Engineer: The target is a bacterial antibiotic biosynthesis monooxygenase: MTIVVSVKYVLKPGKRDELLSFVMDNVKNTRKENGNLAYSHYPSLENEQEMFVFEMWETLKDLENHINMPHYVAFDDRRKPLLESYEAQVYEATLCRSTNKAPRAN

The starting nanobody is: EVQLVESGGGLVQPGRSLTLSCAASGFTVSDNTMGWYRQAPGKQRELVAAIYGESTYYADSVKGRFTISRDNAKNSIYLQMNSLRPEDTALYYCARVVIIYFGLENVWGQGTQVTVSS

A model of the two together, with the target as the first chain:
């Protein structure tokens, strides 16, 4: 059983480049945390102000440790003044299927 | 009731050191992310250092000069400030830091003034 987190946040107009200037340090540091299985921020193609975050964690405890980590707190502190809105959903998930093969070239 | 009480601020010459203290009541500092913020006149409050478990964060402007620490027995955190500069002049706040994920606000102390000047 794996923890999946879906986050959507909306930035104030014109703030995406500023957000992107510091998001990669958060991504790199988060991927080093115990129990992190996946973490990244994805700009929306449909709305230049919207960001999506996909996260996977081994346990809820690992997620709770993450949200207290000083590097994440610093990132969140820097992000907060850029935000119009933030929402997150946390799921317990069981893998049903995995397809791991790259398409054949040519 | 949750309270944070800072102490240890003062007027010092450049190059000198100060230690700030923050005593917490109403919650356990070791279970939370704790931070030191500062606000210079006319500027926004900024995170200077944070601690959770064995992990720390420092703003680039203070790395190598400031050290955050925690004493669980005294339910307190500290900020050791070495090689102080005029630019470090600010009102320093202790905080229990809460991320936007919870929709809650930080808990702040009253602040302690640090003035670095000749």
């Amino acid at each position: 059983m794996t923890i999946v987190v879906s986050v959507k946040y909306v930035l104030k107009p014109g703030k995406r480049d500023e957000l992107l200037s510091f998001v990669m340090d958060n991504v790199k540091n988060t991927r080093k945390e115990n129990g992190n299985l996946a973490y990244s921020h994805y700009p929306s193609l449909e709305n230049e102000q919207e960001m999506f975050v996909f996260e996977m964690w081994e346990t809820l405890k690992d997620l709770e440790n993450h949200i207290n980590m000083p590097h994440y707190v610093a990132f969140d502190d820097r992000r907060k003044p850029l935000l119009e809105s933030y929402e997150a959903q946390v799921y317990e998930a069981t893998l049903c299927r995995s397809t791991n093969k790259a398409p054949r070239a040519n | 009731e949750v309270q944070l009480v800072e102490s240890g601020g003062g007027l010092v010459q450049p190059g000198r050191s100060l230690t700030l203290s923050c005593a917490a009541s109403g919650f356990t500092v070791s279970d939370n992310t704790m931070g030191w913020y500062r606000q210079a006149p006319g500027k926004q409050r900024e995170l200077v250092a944070a601690i959770y478990g064995e992990s720390t964060y420092y703003a680039d402007s203070v790395k190598g000069r400031f050290t955050i620490s925690r004493d669980n027995a005294k339910n307190s955190i500290y900020l050791q400030m070495n090689s102080l500069r005029p630019e470090d002049t600010a009102l320093y706040y202790c905080a229990r830091v809460v991320i936007i994920y919870f929709g809650l606000e930080n808990v702040w102390g009253q602040g302690t003034q640090v003035t670095v000047s000749s």

How does it sit?

Analyst: Every structure and binding outcome here is computed, not measured. Numbering is sequential along each chain, with no antibody scheme.

The nanobody covers a mostly helical patch. Its CDR2 residues Ala50, Tyr52, Ser55 and Tyr57 surround target Pro70, while CDR3 reaches target Ile67, Val73 and nearby strand residues. Binder Thr33 and Tyr37 hydrogen-bond to target Asn68 and Asp77, respectively.

Engineer: Binder Tyr52 hydrogen-bonds to target Asn65 and lies against Asn68, Met69 and Pro70. Would dropping Y52D from the panel mean missing a better binder?

Analyst: No, drop it; predicted binding declines sharply, and no reliable pose emerges. A short, charged aspartate probably cannot replace the ring's broad contact.

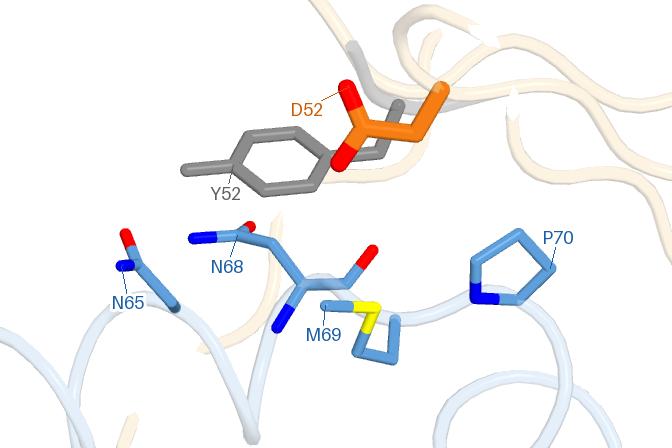
Y52D beside target Asn65, Asn68, Met69 and Pro70, with the old side chain gray, the new orange and the target blue. These views use one predicted model apiece and draw its polar contacts as dashes; only those that persist from model to model count as bonds in the text.

Engineer: Consider A50T, Y52F and I99F. The first two sites meet target Pro70; binder Ile99 touches target Ile67, Tyr72, Val73 and Asp76. Does this mutant raise, lower or preserve binding?

Analyst: It lowers predicted binding greatly, leaving placement uncertain. Losing the tyrosine hydroxyl or crowding either other site could be responsible.

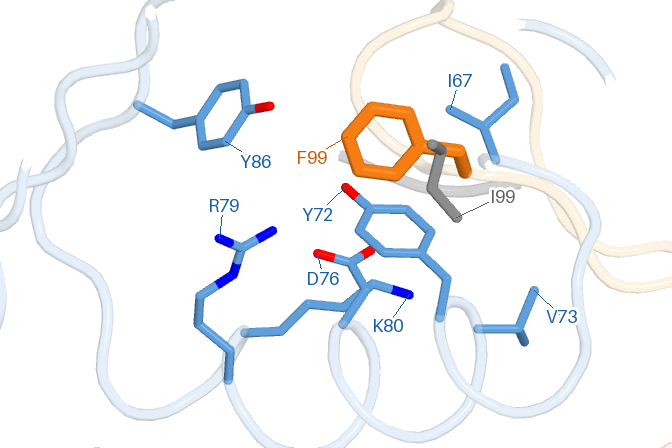
I99F with target Ile67, Tyr72, Val73 and Asp76.

Engineer: My colleague thinks A50F, Y52V and T56V together bind more poorly. All three original residues meet target Pro70, the threonine only faintly. Is that so?

Analyst: Yes, predicted binding is far weaker, with no dependable pose. Removing one ring and adding another may spoil the fit around the proline.

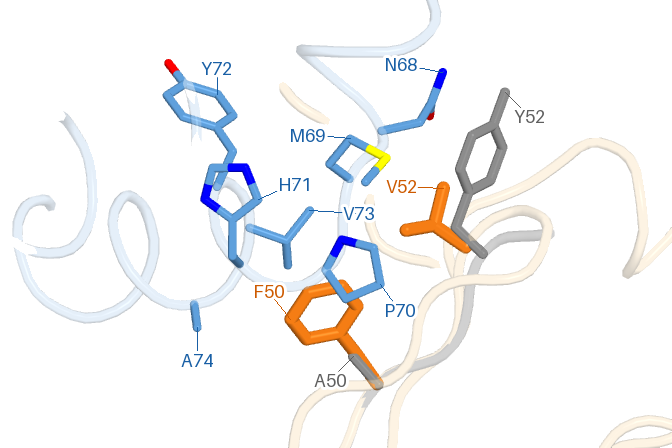
Y52V and A50F laid onto the earlier pose, near target Asn68, Pro70 and Val73.

Engineer: Do Y57T, I99W and F102L make it stick better? Binder Tyr57 covers target Pro70 and Ala74, while the other two sites share target Ile67.

Analyst: No, modelled binding is much worse. Binder Thr57 loses target Ala74, Leu102 only grazes target Ile67, and Trp99 trades target Val73 and Asp76 for Tyr86. Binder Ile100 also loses its backbone hydrogen bond, suggesting that CDR3 is displaced.

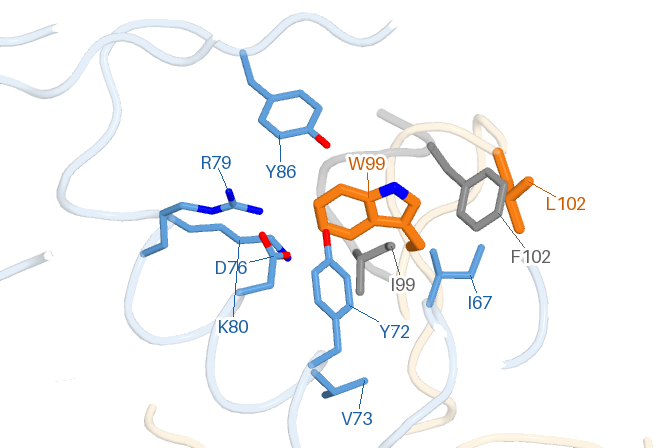
I99W and F102L with target Ile67, Tyr72, Asp76 and Tyr86.

Engineer: I'm tempted to drop the mutant with A50L, I100V and G103T. Binder Ala50 touches target Pro70, Ile100 bonds to target Asp76 and touches Tyr86, and binder Gly103 has no steady partner. Would I miss anything?

Analyst: Yes, keep it; it is predicted to bind better and becomes the working design. Binder Leu50 spans target Pro70, Val73 and Ala74, while the other new residues make no lasting contact. The pose shifts: binder Phe102 gains target Val90, and binder Ile99 loses target Val73 and Asp76. Leucine plausibly fills a hydrophobic gap, though its effect is not isolated.

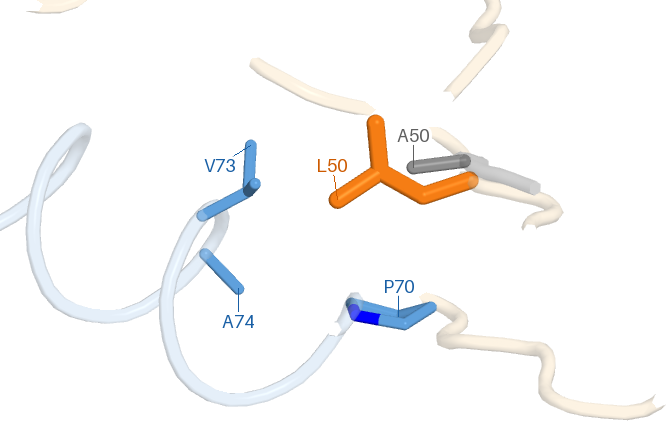
A50L with target Pro70, Val73 and Ala74.

Engineer: Consider I51L, where the isoleucine just brushes target Pro70. Does binding rise, fall or hold?

Analyst: It falls in the prediction. Leucine makes no steady target contact, and so small a difference hardly explains the decline.

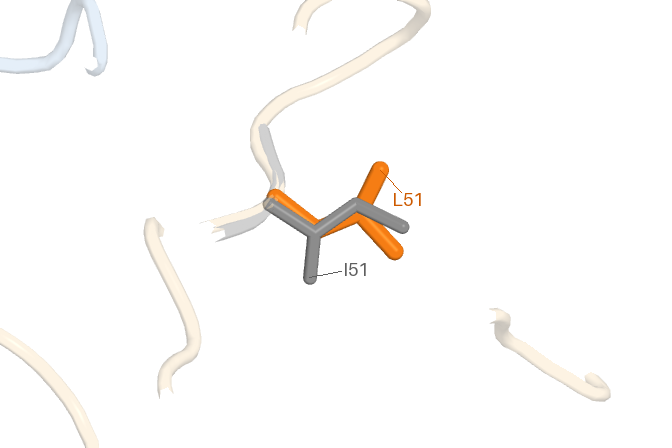
I51L, with no target residue close enough to draw.

Engineer: L50W, Y52N and S55F all replace residues around target Pro70. Is my colleague right to expect poorer binding than the working design?

Analyst: Yes, computed binding is far poorer, without a trustworthy pose. Two large rings may crowd the site, while asparagine gives up the tyrosine's surface.

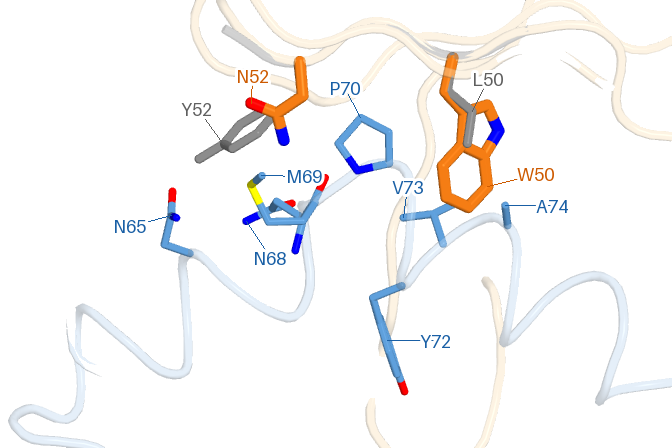
Y52N and L50W laid onto the earlier pose, near target Asn65, Pro70 and Val73.

Engineer: Do T33S, L50Y and Y57I improve binding? Binder Thr33 bonds to the backbone of target Asn68, and the other sites both cover target Pro70 and Ala74.

Analyst: No, expected binding is much worse, and the pose is unresolved. Tyrosine may be too large at binder position 50, but any of the changes could contribute.

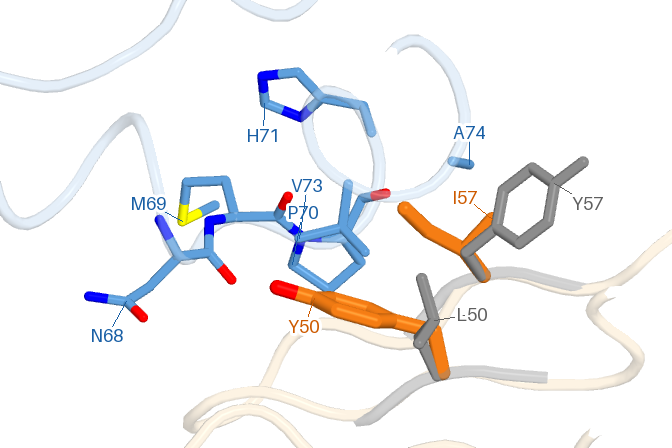
L50Y and Y57I laid onto the earlier pose, near target Pro70, Val73 and Ala74.

Engineer: Would skipping D31S, L50A and N106P cost me a better binder? Of the old residues, only the leucine steadily touches the target, at Pro70, Val73 and Ala74.

Analyst: No, drop it; predicted binding declines. Binder Ala50 merely skims target Pro70, and the other two still lack steady contact. That supports a role for leucine's reach without proving it.

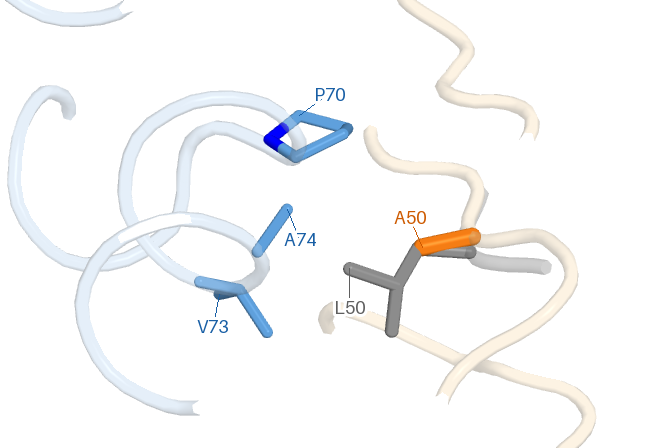
L50A with target Pro70, Val73 and Ala74.

Engineer: Consider I99A. Binder Ile99 now rests only against target Ile67. Does shortening it raise, lower or preserve binding?

Analyst: It raises predicted binding, and the working design takes the change. Alanine scarcely reaches target Ile67, so its contacts do not explain the gain. A smaller side chain may let CDR3 settle more comfortably.

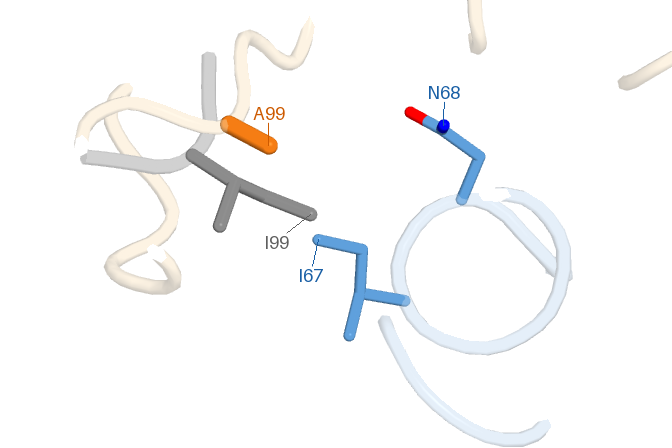
I99A with target Ile67 and Asn68.

Engineer: My colleague expects T33Q, L50M and L104V to weaken binding. Binder Thr33 and Leu50 retain their contacts; Leu104 lies against target Tyr72, Val73 and Asp76, its backbone bonding to Lys80. Do you agree?

Analyst: Yes, the predicted loss is large, and no convincing pose remains. Glutamine may be too long for the threonine's bond, or valine too short to reach the helix.

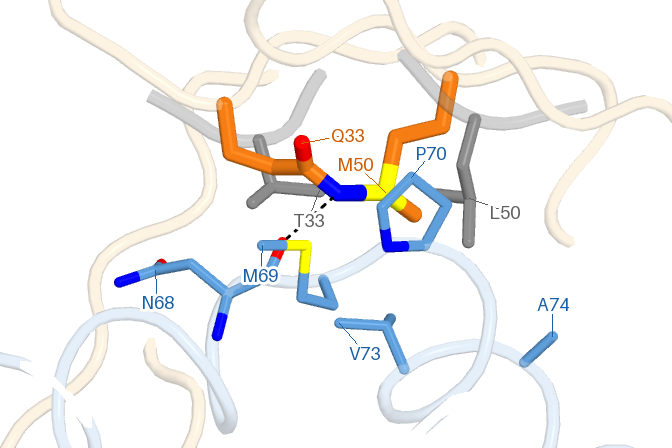
L50M and T33Q with target Asn68, Pro70 and Val73.

Engineer: Does Y57V, replacing the ring over target Pro70 and Ala74, make it stick better?

Analyst: No, modelled binding is far worse. Valine still touches both, but binder Tyr52 loses target Asn68. The ring probably offers more surface and helps position the rest of CDR2.

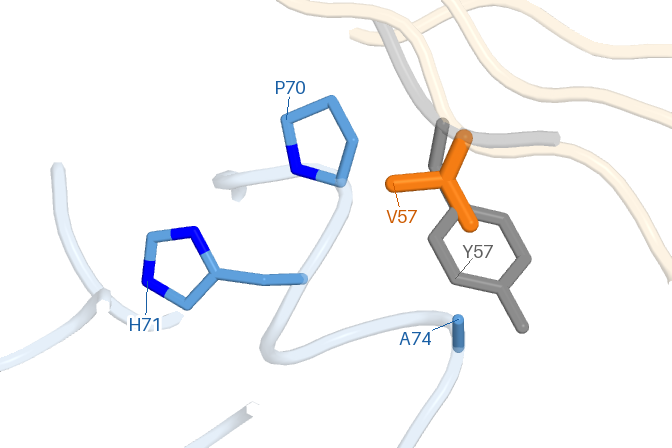
Y57V with target Pro70, His71 and Ala74.

Engineer: Can I drop Y52W, V97T and F102L without missing a better binder? The tyrosine bonds to target Asn65 and covers Asn68 through Pro70, the valine touches target Val73, and the phenylalanine grazes target Ile67.

Analyst: Keep that mutant; it is predicted to bind better and becomes the working design. Binder Trp52 lies across target Asn65, Asn68, Met69 and Pro70 without the hydrogen bond. Binder Thr97 keeps target Val73, and binder Leu102 meets target Val90. The broader ring may help, but the credit cannot be divided.

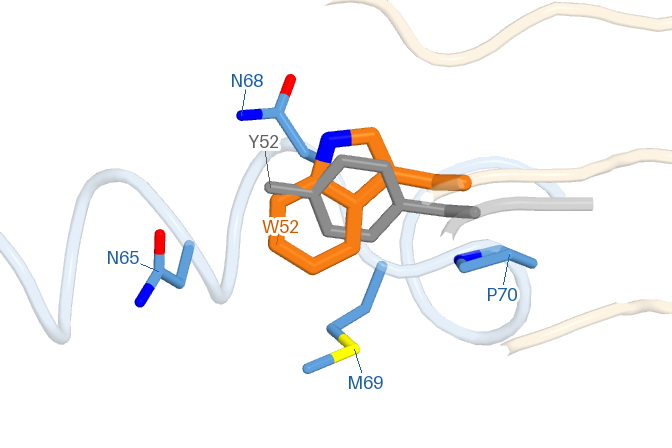
Y52W with target Asn65, Asn68, Met69 and Pro70.

Engineer: Consider V100I, where valine has no steady target contact. What happens to binding?

Analyst: Predicted binding is about the same, so valine stays. Isoleucine finds no lasting partner either, which probably makes its extra carbon irrelevant.

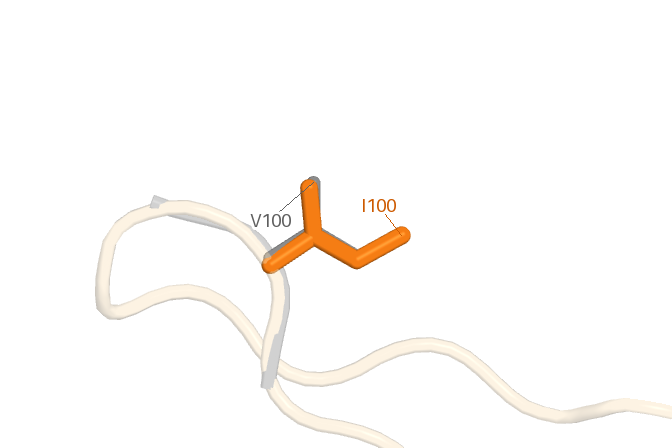
V100I, with no target residue near enough to show.

Engineer: T33H, S55F and T97I replace residues contacting target Asn68, Pro70 and Val73. Is this mutant weaker, as my colleague thinks?

Analyst: Yes, much weaker in the prediction, with no settled placement. These small polar residues may occupy spaces too tight for the combined bulk.

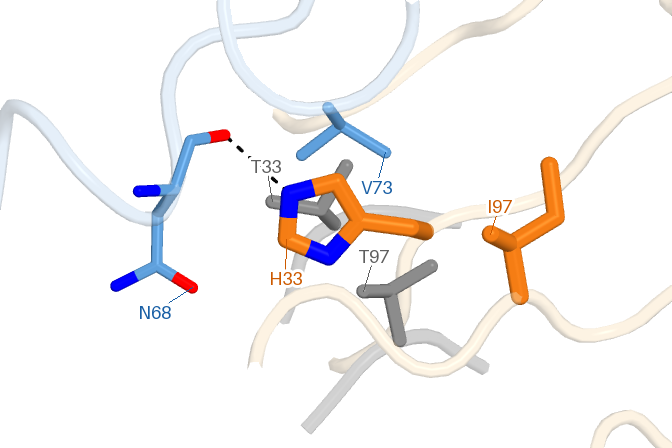
T33H and T97I with target Asn68 and Val73.

Engineer: Binder Leu102 touches target Val90. Does L102W improve binding?

Analyst: No, computed binding stays roughly level, so leucine remains. Tryptophan reaches target Leu63 and Ile67 as well as Val90, but the cost of accommodating it may offset those contacts.

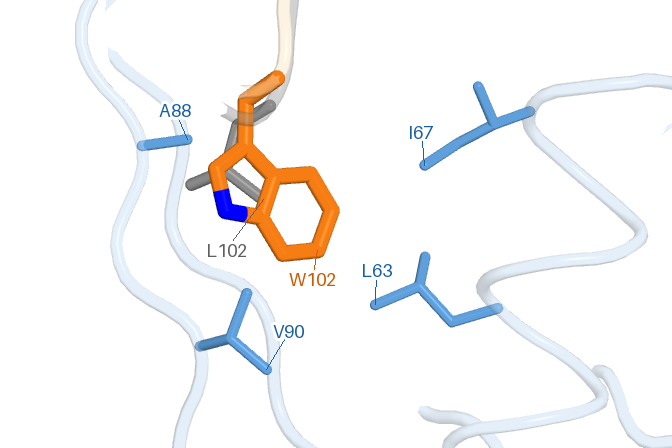
L102W with target Leu63, Ile67, Ala88 and Val90.

Engineer: I'm tempted to drop S55I, T56I and T97F. Binder Ser55 and, faintly, Thr56 touch target Pro70, while binder Thr97 meets target Val73. Would I miss a better binder?

Analyst: No, drop it; predicted binding declines. Binder Ile55 adds target Met69, Phe97 keeps target Val73, and binder Ile56 loses touch. Binder Tyr37 gains a bond to target Asp77, and binder Leu102 reaches target Ile67. These mostly richer contacts leave the decline unexplained.

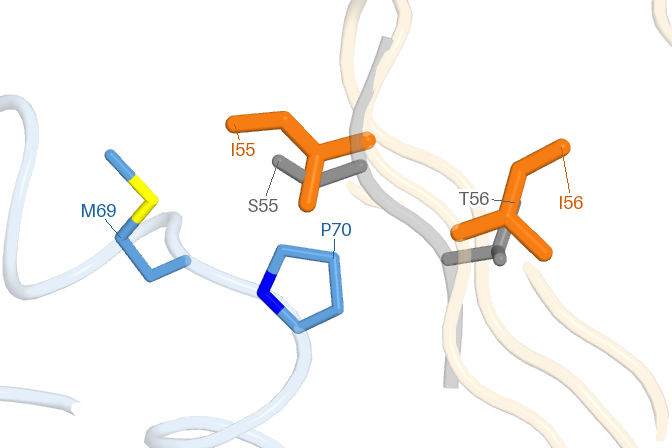
S55I and T56I with target Met69 and Pro70.

Engineer: Which design ranks best overall, and what does this target want?

Analyst: The best carries A50L, Y52W, V97T, I99A, I100V, F102L and G103T. It has a confident modelled interface and is predicted to bind far better than the start: EVQLVESGGGLVQPGRSLTLSCAASGFTVSDNTMGWYRQAPGKQRELVALIWGESTYYADSVKGRFTISRDNAKNSIYLQMNSLRPEDTALYYCARTVAVYLTLENVWGQGTQVTVSS

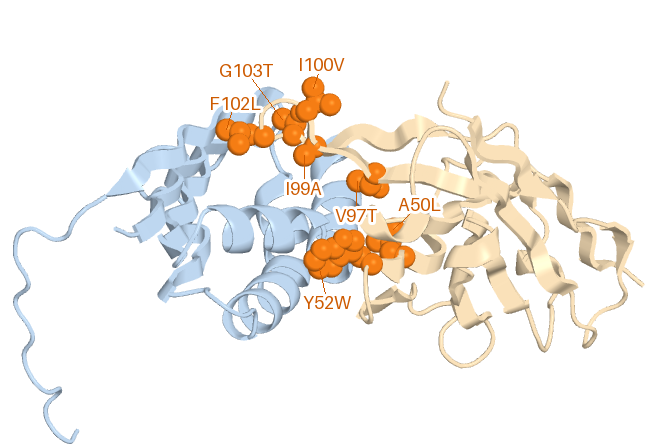
The final complex, target pale blue and binder pale orange, with side chains that differ from the start as orange spheres.

The predictions favor a close hydrophobic fit around target Pro70, Val73 and Ala74: leucine at binder position 50 and broad aromatics at 52 and 57, supported by framework Leu47. They favor keeping small polar residues at binder positions 33, 55 and 97, with Thr33 bonding to the backbone of target Asn68, though that evidence comes from combined changes. In CDR3, they favor alanine at 99, leucine or tryptophan at 102 against target Val90, and leucine at 104 against target Tyr72, Val73 and Asp76, its backbone bonded to Lys80.

They disfavor removing the rings at binder positions 52 and 57, or swapping Ile51 for leucine. Mutants with a ring at 33, 50, 55, 97 or 99 also rank lower, always alongside other changes. Added contacts alone do not ensure better predicted binding.